Engineer: The target is a HalOD1 output domain-containing protein from Natronomonas: MGDSVLTRSGGTDSLTTSLILEIAEEEGVDPIELSPPLNTVIDLDGLKALFCDSKDGFVRVEFTYAGHLITIEGDENVHIEVA
The starting minibinder is: NNEKAYEFYFLLQFYQAIRKYASAELKIEILETMKELVEEIIKELKEEGKEGEAALFRKLKESVKKKLKKVKENQ

Predicted starting complex, target first:
Amino acid sequence: MGDSVLTRSGGTDSLTTSLILEIAEEEGVDPIELSPPLNTVIDLDGLKALFCDSKDGFVRVEFTYAGHLITIEGDENVHIEVA
Amino acid sequence: NNEKAYEFYFLLQFYQAIRKYASAELKIEILETMKELVEEIIKELKEEGKEGEAALFRKLKESVKKKLKKVKENQ
């Protein structure tokens, strides 16, 4: 099970990088070889808007990628799980 | 800033989509461009004191460097 924590106020889009790295770790593959590309499954700009551009309240998003359930949730700290 | 990260992610996902079909020359061009972008992103994050974020991008940089070396060795 992949797991990571970020702060919401990150400058460069570390949510996307963390997501890519956690999925690649769970798949046992190099991040650059993930397939399909993540942007074909989920709106990455939308995720950034929910978690990185807002400082209010708890947010939780779930989606499926390549048979994995991806959970992103938090308030000040954002937690990513890949199952 | 966000523009370099956006360009990096675009190239990463483009590479993922075409890697089975692309020539070695195209792969190298994409990977070298990605390497340059991620190095600049890491430099900027470190200048901003964002060491945690820089560490994440360093992991992506190592993935790019490893693949670039492998593609060049297989020519």
């Amino acid at each position: 099970m992949g797991d990571s924590v970020l702060t919401r106020s990150g400058g460069t889009d570390s949510l996307t990088t963390s997501l890519i790295l956690e999925i690649a770790e769970e798949e046992g593959v190099d991040p650059i070889e993930l397939s399909p590309p993540l942007n074909t499954v989920i709106d990455l700009d939308g995720l950034k808007a929910l978690f990185c551009d807002s400082k209010d309240g708890f947010v939780r998003v779930e989606f499926t990628y390549a048979g994995h359930l991806i959970t992103i949730e938090g308030d000040e700290n954002v937690h990513i799980e890949v199952a | 800033n966000n523009e370099k990260a956006y360009e990096f992610y675009f190239l990463l996902q483009f590479y993922q989509a075409i890697r089975k079909y692309a020539s070695a020359e195209l792969k190298i061009e994409i990977l070298e461009t990605m390497k340059e972008l991620v190095e600049e992103i890491i430099k900027e994050l470190k200048e901003e004191g964002k060491e945690g974020e820089a560490a994440l991008f360093r992991k992506l940089k190592e993935s790019v460097k490893k693949k670039l070396k492998k593609v060049k060795e297989n020519q």

Analyst: Every structure and effect here comes from comparing computed predictions, not from measurement.

Engineer: Compare the Gln13Phe variant with the starting binder: which is predicted to bind more tightly?

Analyst: The variant, which becomes the template. In helix 1, Gln13 touches the target's Pro37 and Asn39 and hydrogen-bonds to the Asn39 backbone. Phenylalanine gives up that bond but also reaches Ile20, Leu38 and Leu44. Covering this hydrophobic patch probably outweighs the loss.

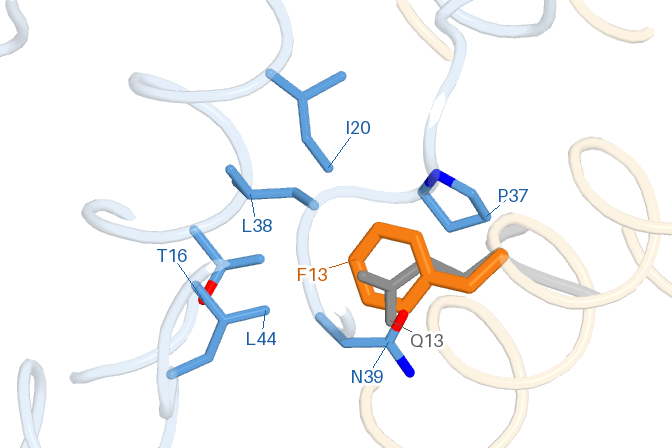
Gln13Phe near the target's Ile20, Leu38 and Leu44, with the old side chain gray, the new one orange and target residues blue. In every panel, a dashed line is a polar contact in that particular model; some don't hold up in repeat predictions, and the text doesn't count them.

Engineer: Would you expect Asn2Val to loosen the binder's hold?

Analyst: No, the predicted hold is about the same, so the template stays. Asn2 only grazes the target's Asp13, and valine makes no lasting contact.

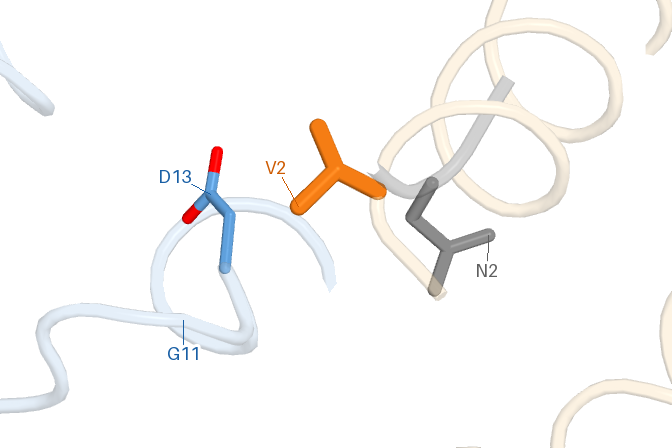
Asn2Val near the target's Gly11 and Asp13.

Engineer: Before I order Lys67Glu, does it hurt predicted binding?

Analyst: It's essentially neutral, and isn't kept. This helix 3 position loses its salt bridge to the target's Glu33 but still touches Ile32, which the binder's Gln16 now meets too. The bridge seems dispensable.

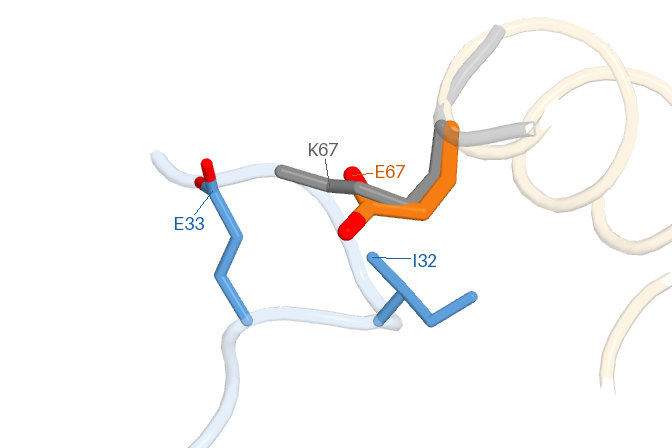
Lys67Glu beside the target's Ile32 and Glu33.

Engineer: Which is predicted to bind better, the template or a variant with Glu53Asn, Phe57Gln and Ser63Tyr?

Analyst: The template, by far. In its helix 3, Glu53 and Ser63 hydrogen-bond to the target's Ser14 and Asp30, and Phe57 touches Asp13. Tyrosine may be too bulky to replace serine, but the variant can't be placed reliably and no mutation is isolated.

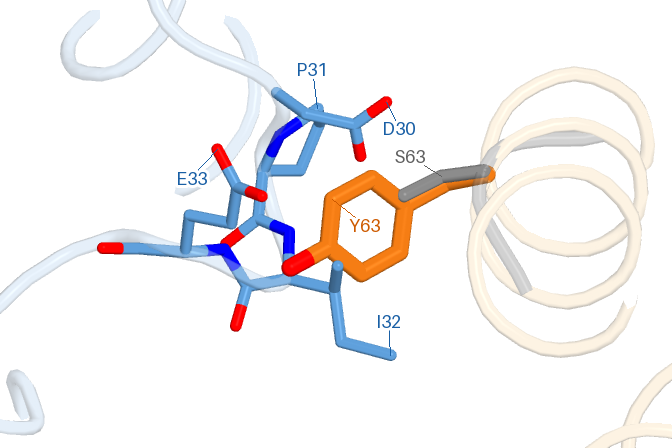
Ser63Tyr, laid onto the earlier design's pose, near the target's Asp30 and Pro31.

Engineer: Would you expect Asn2Tyr, Gln16Val and Ser63Asn to weaken the grip?

Analyst: Yes, drastically, and the predicted placement is uncertain. Valine's side chain can't reproduce the hydrogen bond from Gln16 to the target's Pro31 backbone, and asparagine may disturb the bond from Ser63 to the target's Asp30. Any of the three could contribute.

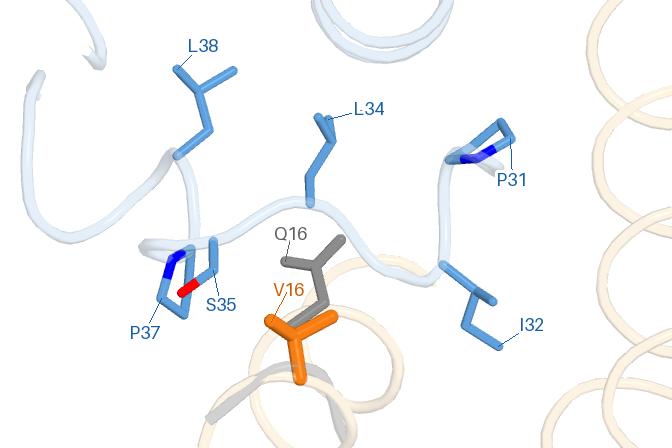
Gln16Val, laid onto the earlier design's pose, near the target's Pro31 and Leu34.

Engineer: Before I order Phe13Gln, Gln16Asn and Glu53Phe together, do they hurt?

Analyst: Yes, predicted binding suffers badly, with no trustworthy arrangement. The variant removes the ring covering the target's hydrophobic patch, shortens the side chain reaching its Pro31 backbone, and drops the hydrogen-bond partner of its Ser14. These effects can't be separated.

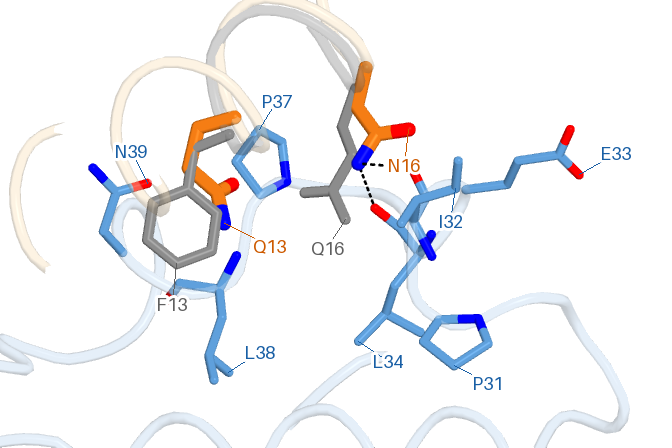
Phe13Gln and Gln16Asn near the target's Pro31, Pro37 and Leu38.

Engineer: Compare Glu53Val with the template: which is tighter?

Analyst: Neither; the predictions look equivalent, so the template stands. Valine still rests against the target's Ser14 without glutamate's hydrogen bond, suggesting that bond adds little.

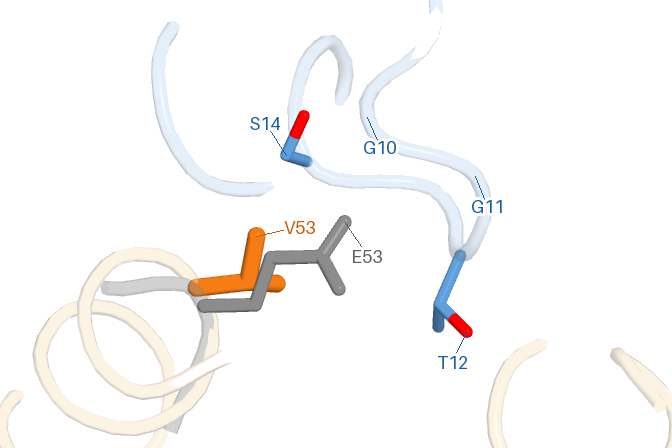
Glu53Val beside the target's Ser14.

Engineer: Would Arg19Met loosen the hold?

Analyst: No real change is predicted, and Arg19 stays. Both long side chains lie against the target's Glu33 from helix 1, so the positive charge seems unnecessary here.

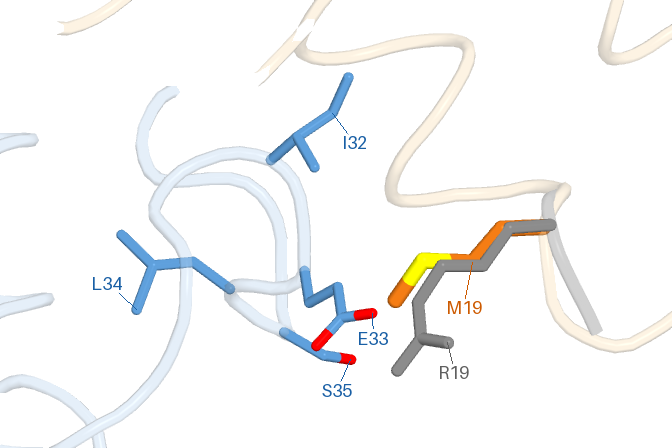
Arg19Met beside the target's Glu33.

Engineer: Is there a cost to ordering Tyr9Leu, Leu56Ile and Ser63Leu together?

Analyst: Yes, a large predicted one. Leu9 touches the target's Asp13 and Thr16, but loses tyrosine's contact with Ile20 and its hydrogen bonds to Asp13 and Thr17. Binder position 56 shifts from the target's Leu21 to Thr17, and Leu63 can't hydrogen-bond to its Asp30. Small gains elsewhere evidently don't compensate.

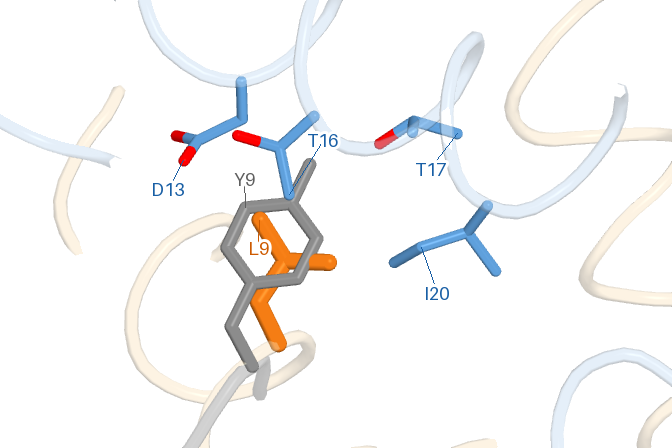
Tyr9Leu near the target's Asp13, Thr16, Thr17 and Ile20.

Engineer: Which holds more tightly, Gln16Ile or the template?

Analyst: The template is predicted to. Isoleucine touches the target's Ile32, Leu34, Ser35 and Pro37, but forfeits the hydrogen bond to its Pro31 backbone. The binder's Leu60 also leaves the target's Leu21, while Arg19 gains a salt bridge to Glu33. Glutamine's backbone bond may be worth more than extra nonpolar contact.

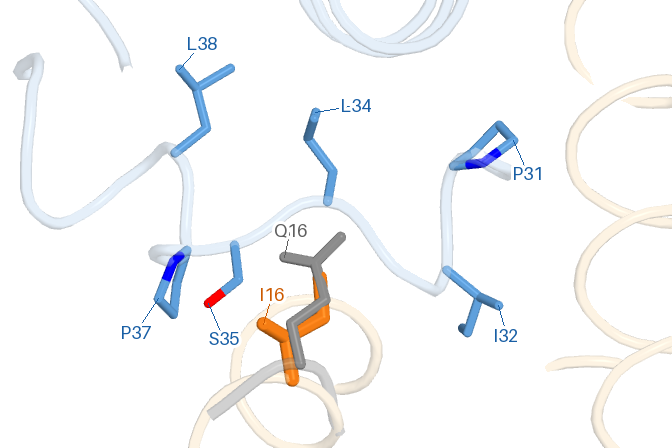
Gln16Ile near the target's Pro31, Ile32, Leu34 and Pro37.

Engineer: Would you expect Ala17Ile to loosen things?

Analyst: No, the modelled hold is much the same, and alanine stays. Isoleucine turns a glancing touch on the target's Pro37 into a fuller contact, but the binder's Ser63 slips off the target's Pro31. The extra bulk brings no clear net benefit.

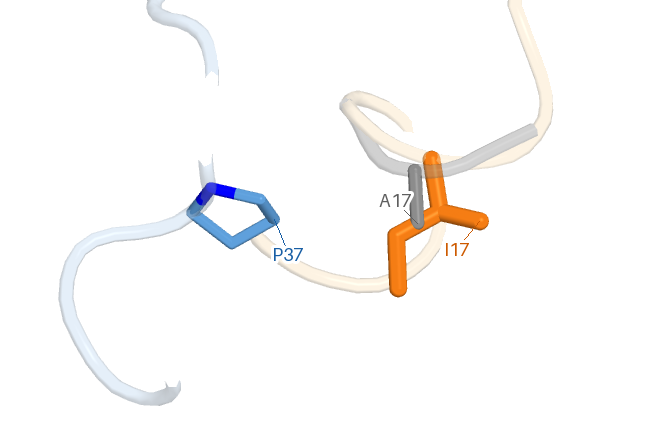
Ala17Ile beside the target's Pro37.

Engineer: Before I order Tyr6Ala, Phe13Asn and Leu60Ile as one variant, does binding suffer?

Analyst: Yes, severely in the prediction. Asn13 keeps the target's Pro37 and Asn39 but abandons Ile20, Leu38 and Leu44, while Ile60 loses the target's Pro31. Tyr6 hardly reaches the target to begin with. Lost hydrophobic coverage is a plausible cause, though no mutation is isolated.

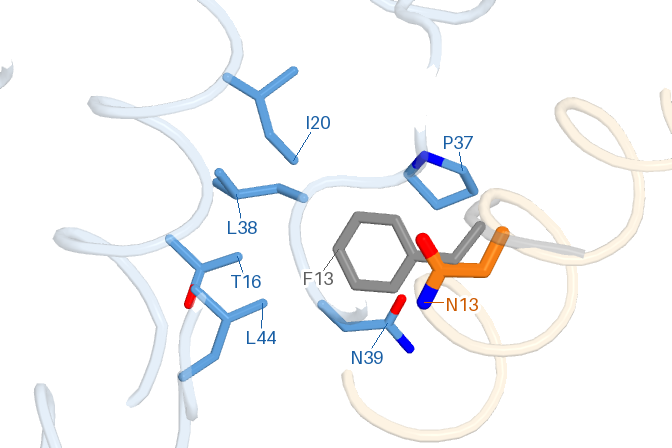
Phe13Asn near the target's Ile20, Pro37, Leu38 and Leu44.

Engineer: Compare Asn1Ser, Leu12Phe and Lys66Arg together with the template: which binds more tightly?

Analyst: The variant is predicted to, and becomes the template. In helix 1, Leu12 touches only the target's Ile32, whereas phenylalanine spans Ile20, Pro31 and Ile32. In helix 3, Arg66 forms a salt bridge with the target's Asp30, which lysine only brushes, and Arg19 gains one with Glu33. Position 1 makes no lasting contact either way. Broader packing and charge pairing could both help, so neither gets sole credit.

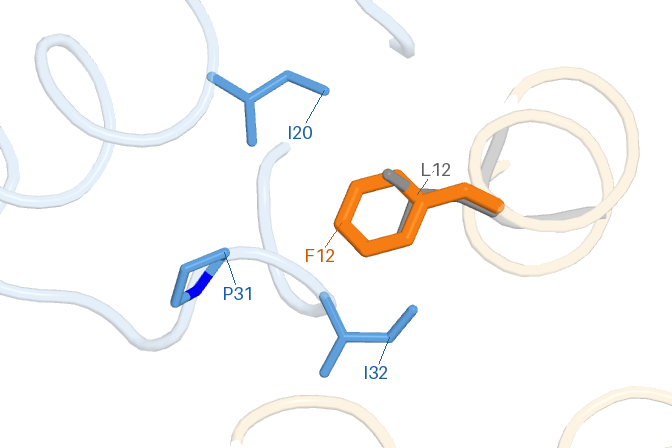
Leu12Phe beside the target's Ile20, Pro31 and Ile32.

Engineer: Would you expect Leu60His to loosen the hold?

Analyst: Yes, greatly, and the predicted complex becomes unreliable. Leu60 in helix 3 nestles against the target's Thr17, Leu21 and Pro31. A polar, rigid ring probably fits that largely nonpolar surface poorly.

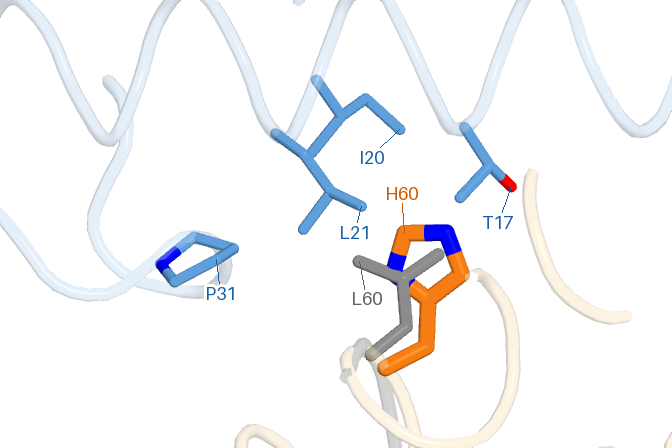
Leu60His, laid onto the earlier design's pose, near the target's Thr17, Leu21 and Pro31.

Engineer: Before Gln16His, Met34Ser and Arg66Phe go on the order sheet, do they hurt?

Analyst: Yes, predicted binding falls sharply, without a dependable placement. Phenylalanine can't form a salt bridge with the target's Asp30, and histidine may miss its Pro31 backbone. Met34, in helix 2, only skims the target's Ile32, but might support the binder's fold.

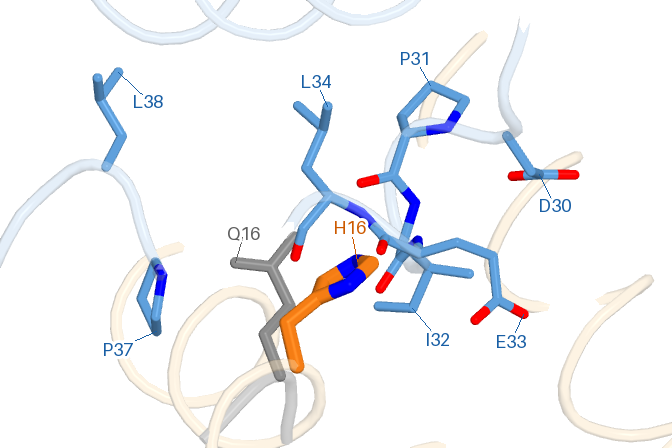
Gln16His, laid onto the earlier design's pose, near the target's Pro31, Ile32 and Pro37.

Engineer: Which is tighter, the template or a variant with Tyr9Trp, Phe13Thr and Tyr15Phe?

Analyst: The template, by a wide predicted margin. Trp9 covers the target's Thr16, Thr17 and Ile20 without tyrosine's hydrogen bonds, and Phe15 keeps the contact with its Ile32. Thr13 retains only the target's Asn39, and the binder's Gln16 and Leu60 lose the target's Pro31. Uncovering the hydrophobic patch is a likely contributor.

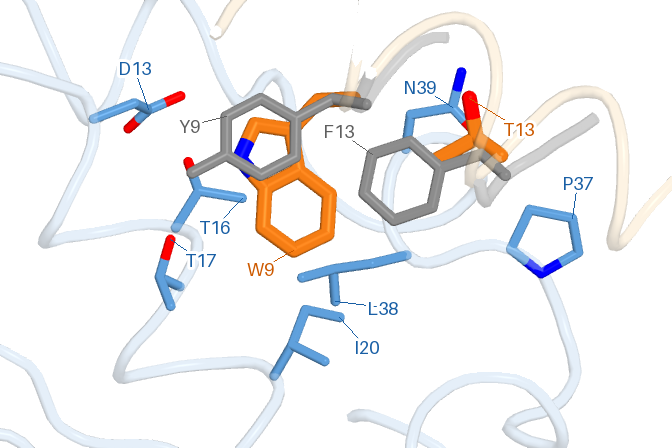
Tyr9Trp and Phe13Thr near the target's Thr17, Ile20 and Asn39.

Engineer: Would Tyr9Leu, Glu53Arg and Leu60Val weaken the grip?

Analyst: Yes, the prediction is far poorer and the arrangement doubtful. Smaller side chains at 9 and 60 may leave gaps around the target's Thr17, Ile20 and Leu21, while arginine reverses the charge beside its Ser14. Their shares are unknown.

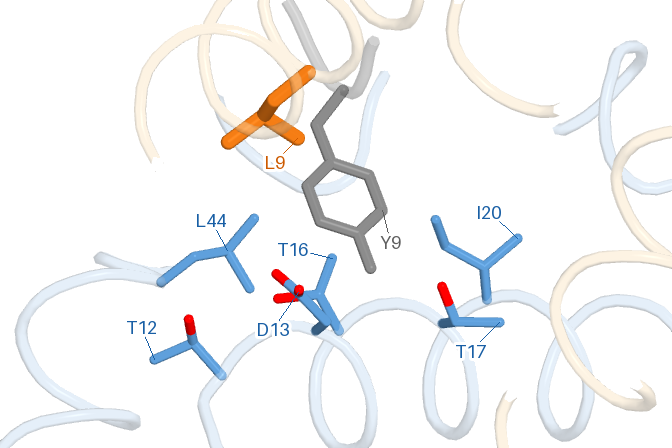
Tyr9Leu, laid onto the earlier design's pose, near the target's Thr17 and Ile20.

Engineer: Before I order Glu29Ala, does it hurt?

Analyst: It's predicted to be neutral, and isn't kept. Neither side chain at this helix 2 position engages the target. The binder's Phe57 loses touch with the target's Asp13, at no apparent cost.

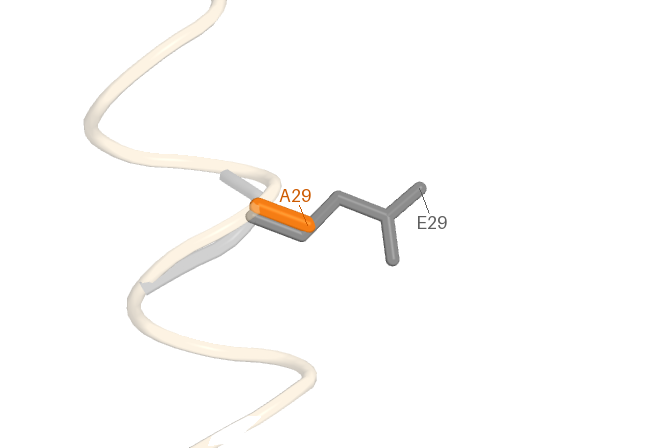
Glu29Ala, with no target residue close enough to draw.

Engineer: Compare Tyr9Phe with the template: which binds more tightly?

Analyst: Neither in the predictions, so Tyr9 stays. Phenylalanine loses the hydrogen bonds to the target's Asp13 and Thr17 but lies against Thr16, Thr17 and Ile20, and the binder's Leu56 gains contacts with the target's Ser14 and Thr17. The ring probably matters more than the hydroxyl.

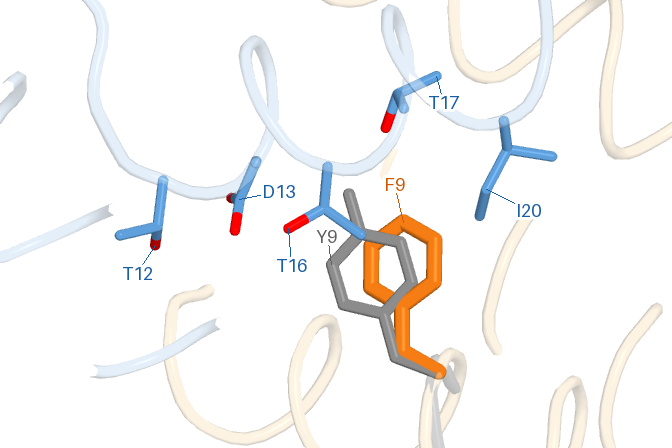
Tyr9Phe near the target's Asp13, Thr16, Thr17 and Ile20.

Engineer: Which design is best overall?

Analyst: The template carrying Asn1Ser, Leu12Phe, Gln13Phe and Lys66Arg, with a confidently modelled interface and far better predicted binding than the start: SNEKAYEFYFLFFFYQAIRKYASAELKIEILETMKELVEEIIKELKEEGKEGEAALFRKLKESVKRKLKKVKENQ

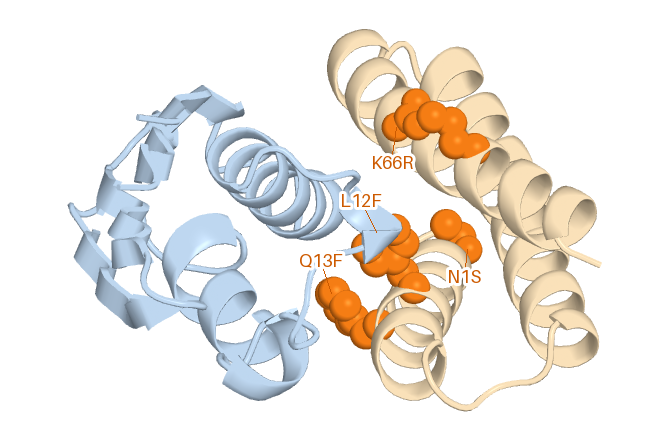
The final complex, with the target pale blue, the binder pale orange and side chains differing from the start as orange spheres.

Engineer: What does this target want from a binder?

Analyst: The predictions favor aromatic rings along helix 1: Phe13 over the target's Ile20, Leu38 and Leu44, tyrosine or phenylalanine at 9, and probably Phe12 against the target's Pro31 and Ile32. They also favor Gln16 bonding to the target's Pro31 backbone and Leu60 against its Thr17, Leu21 and Pro31. Small, polar Ser63 and positive Arg66 appear to suit the target's Asp30, though neither is changed alone. Binder positions 2, 17, 19, 29, 53 and 67 each tolerate the single mutation tried. The things to avoid are smaller polar residues at 13, isoleucine at 16, histidine at 60 and, less certainly, leucine at 9 or extra bulk at 63.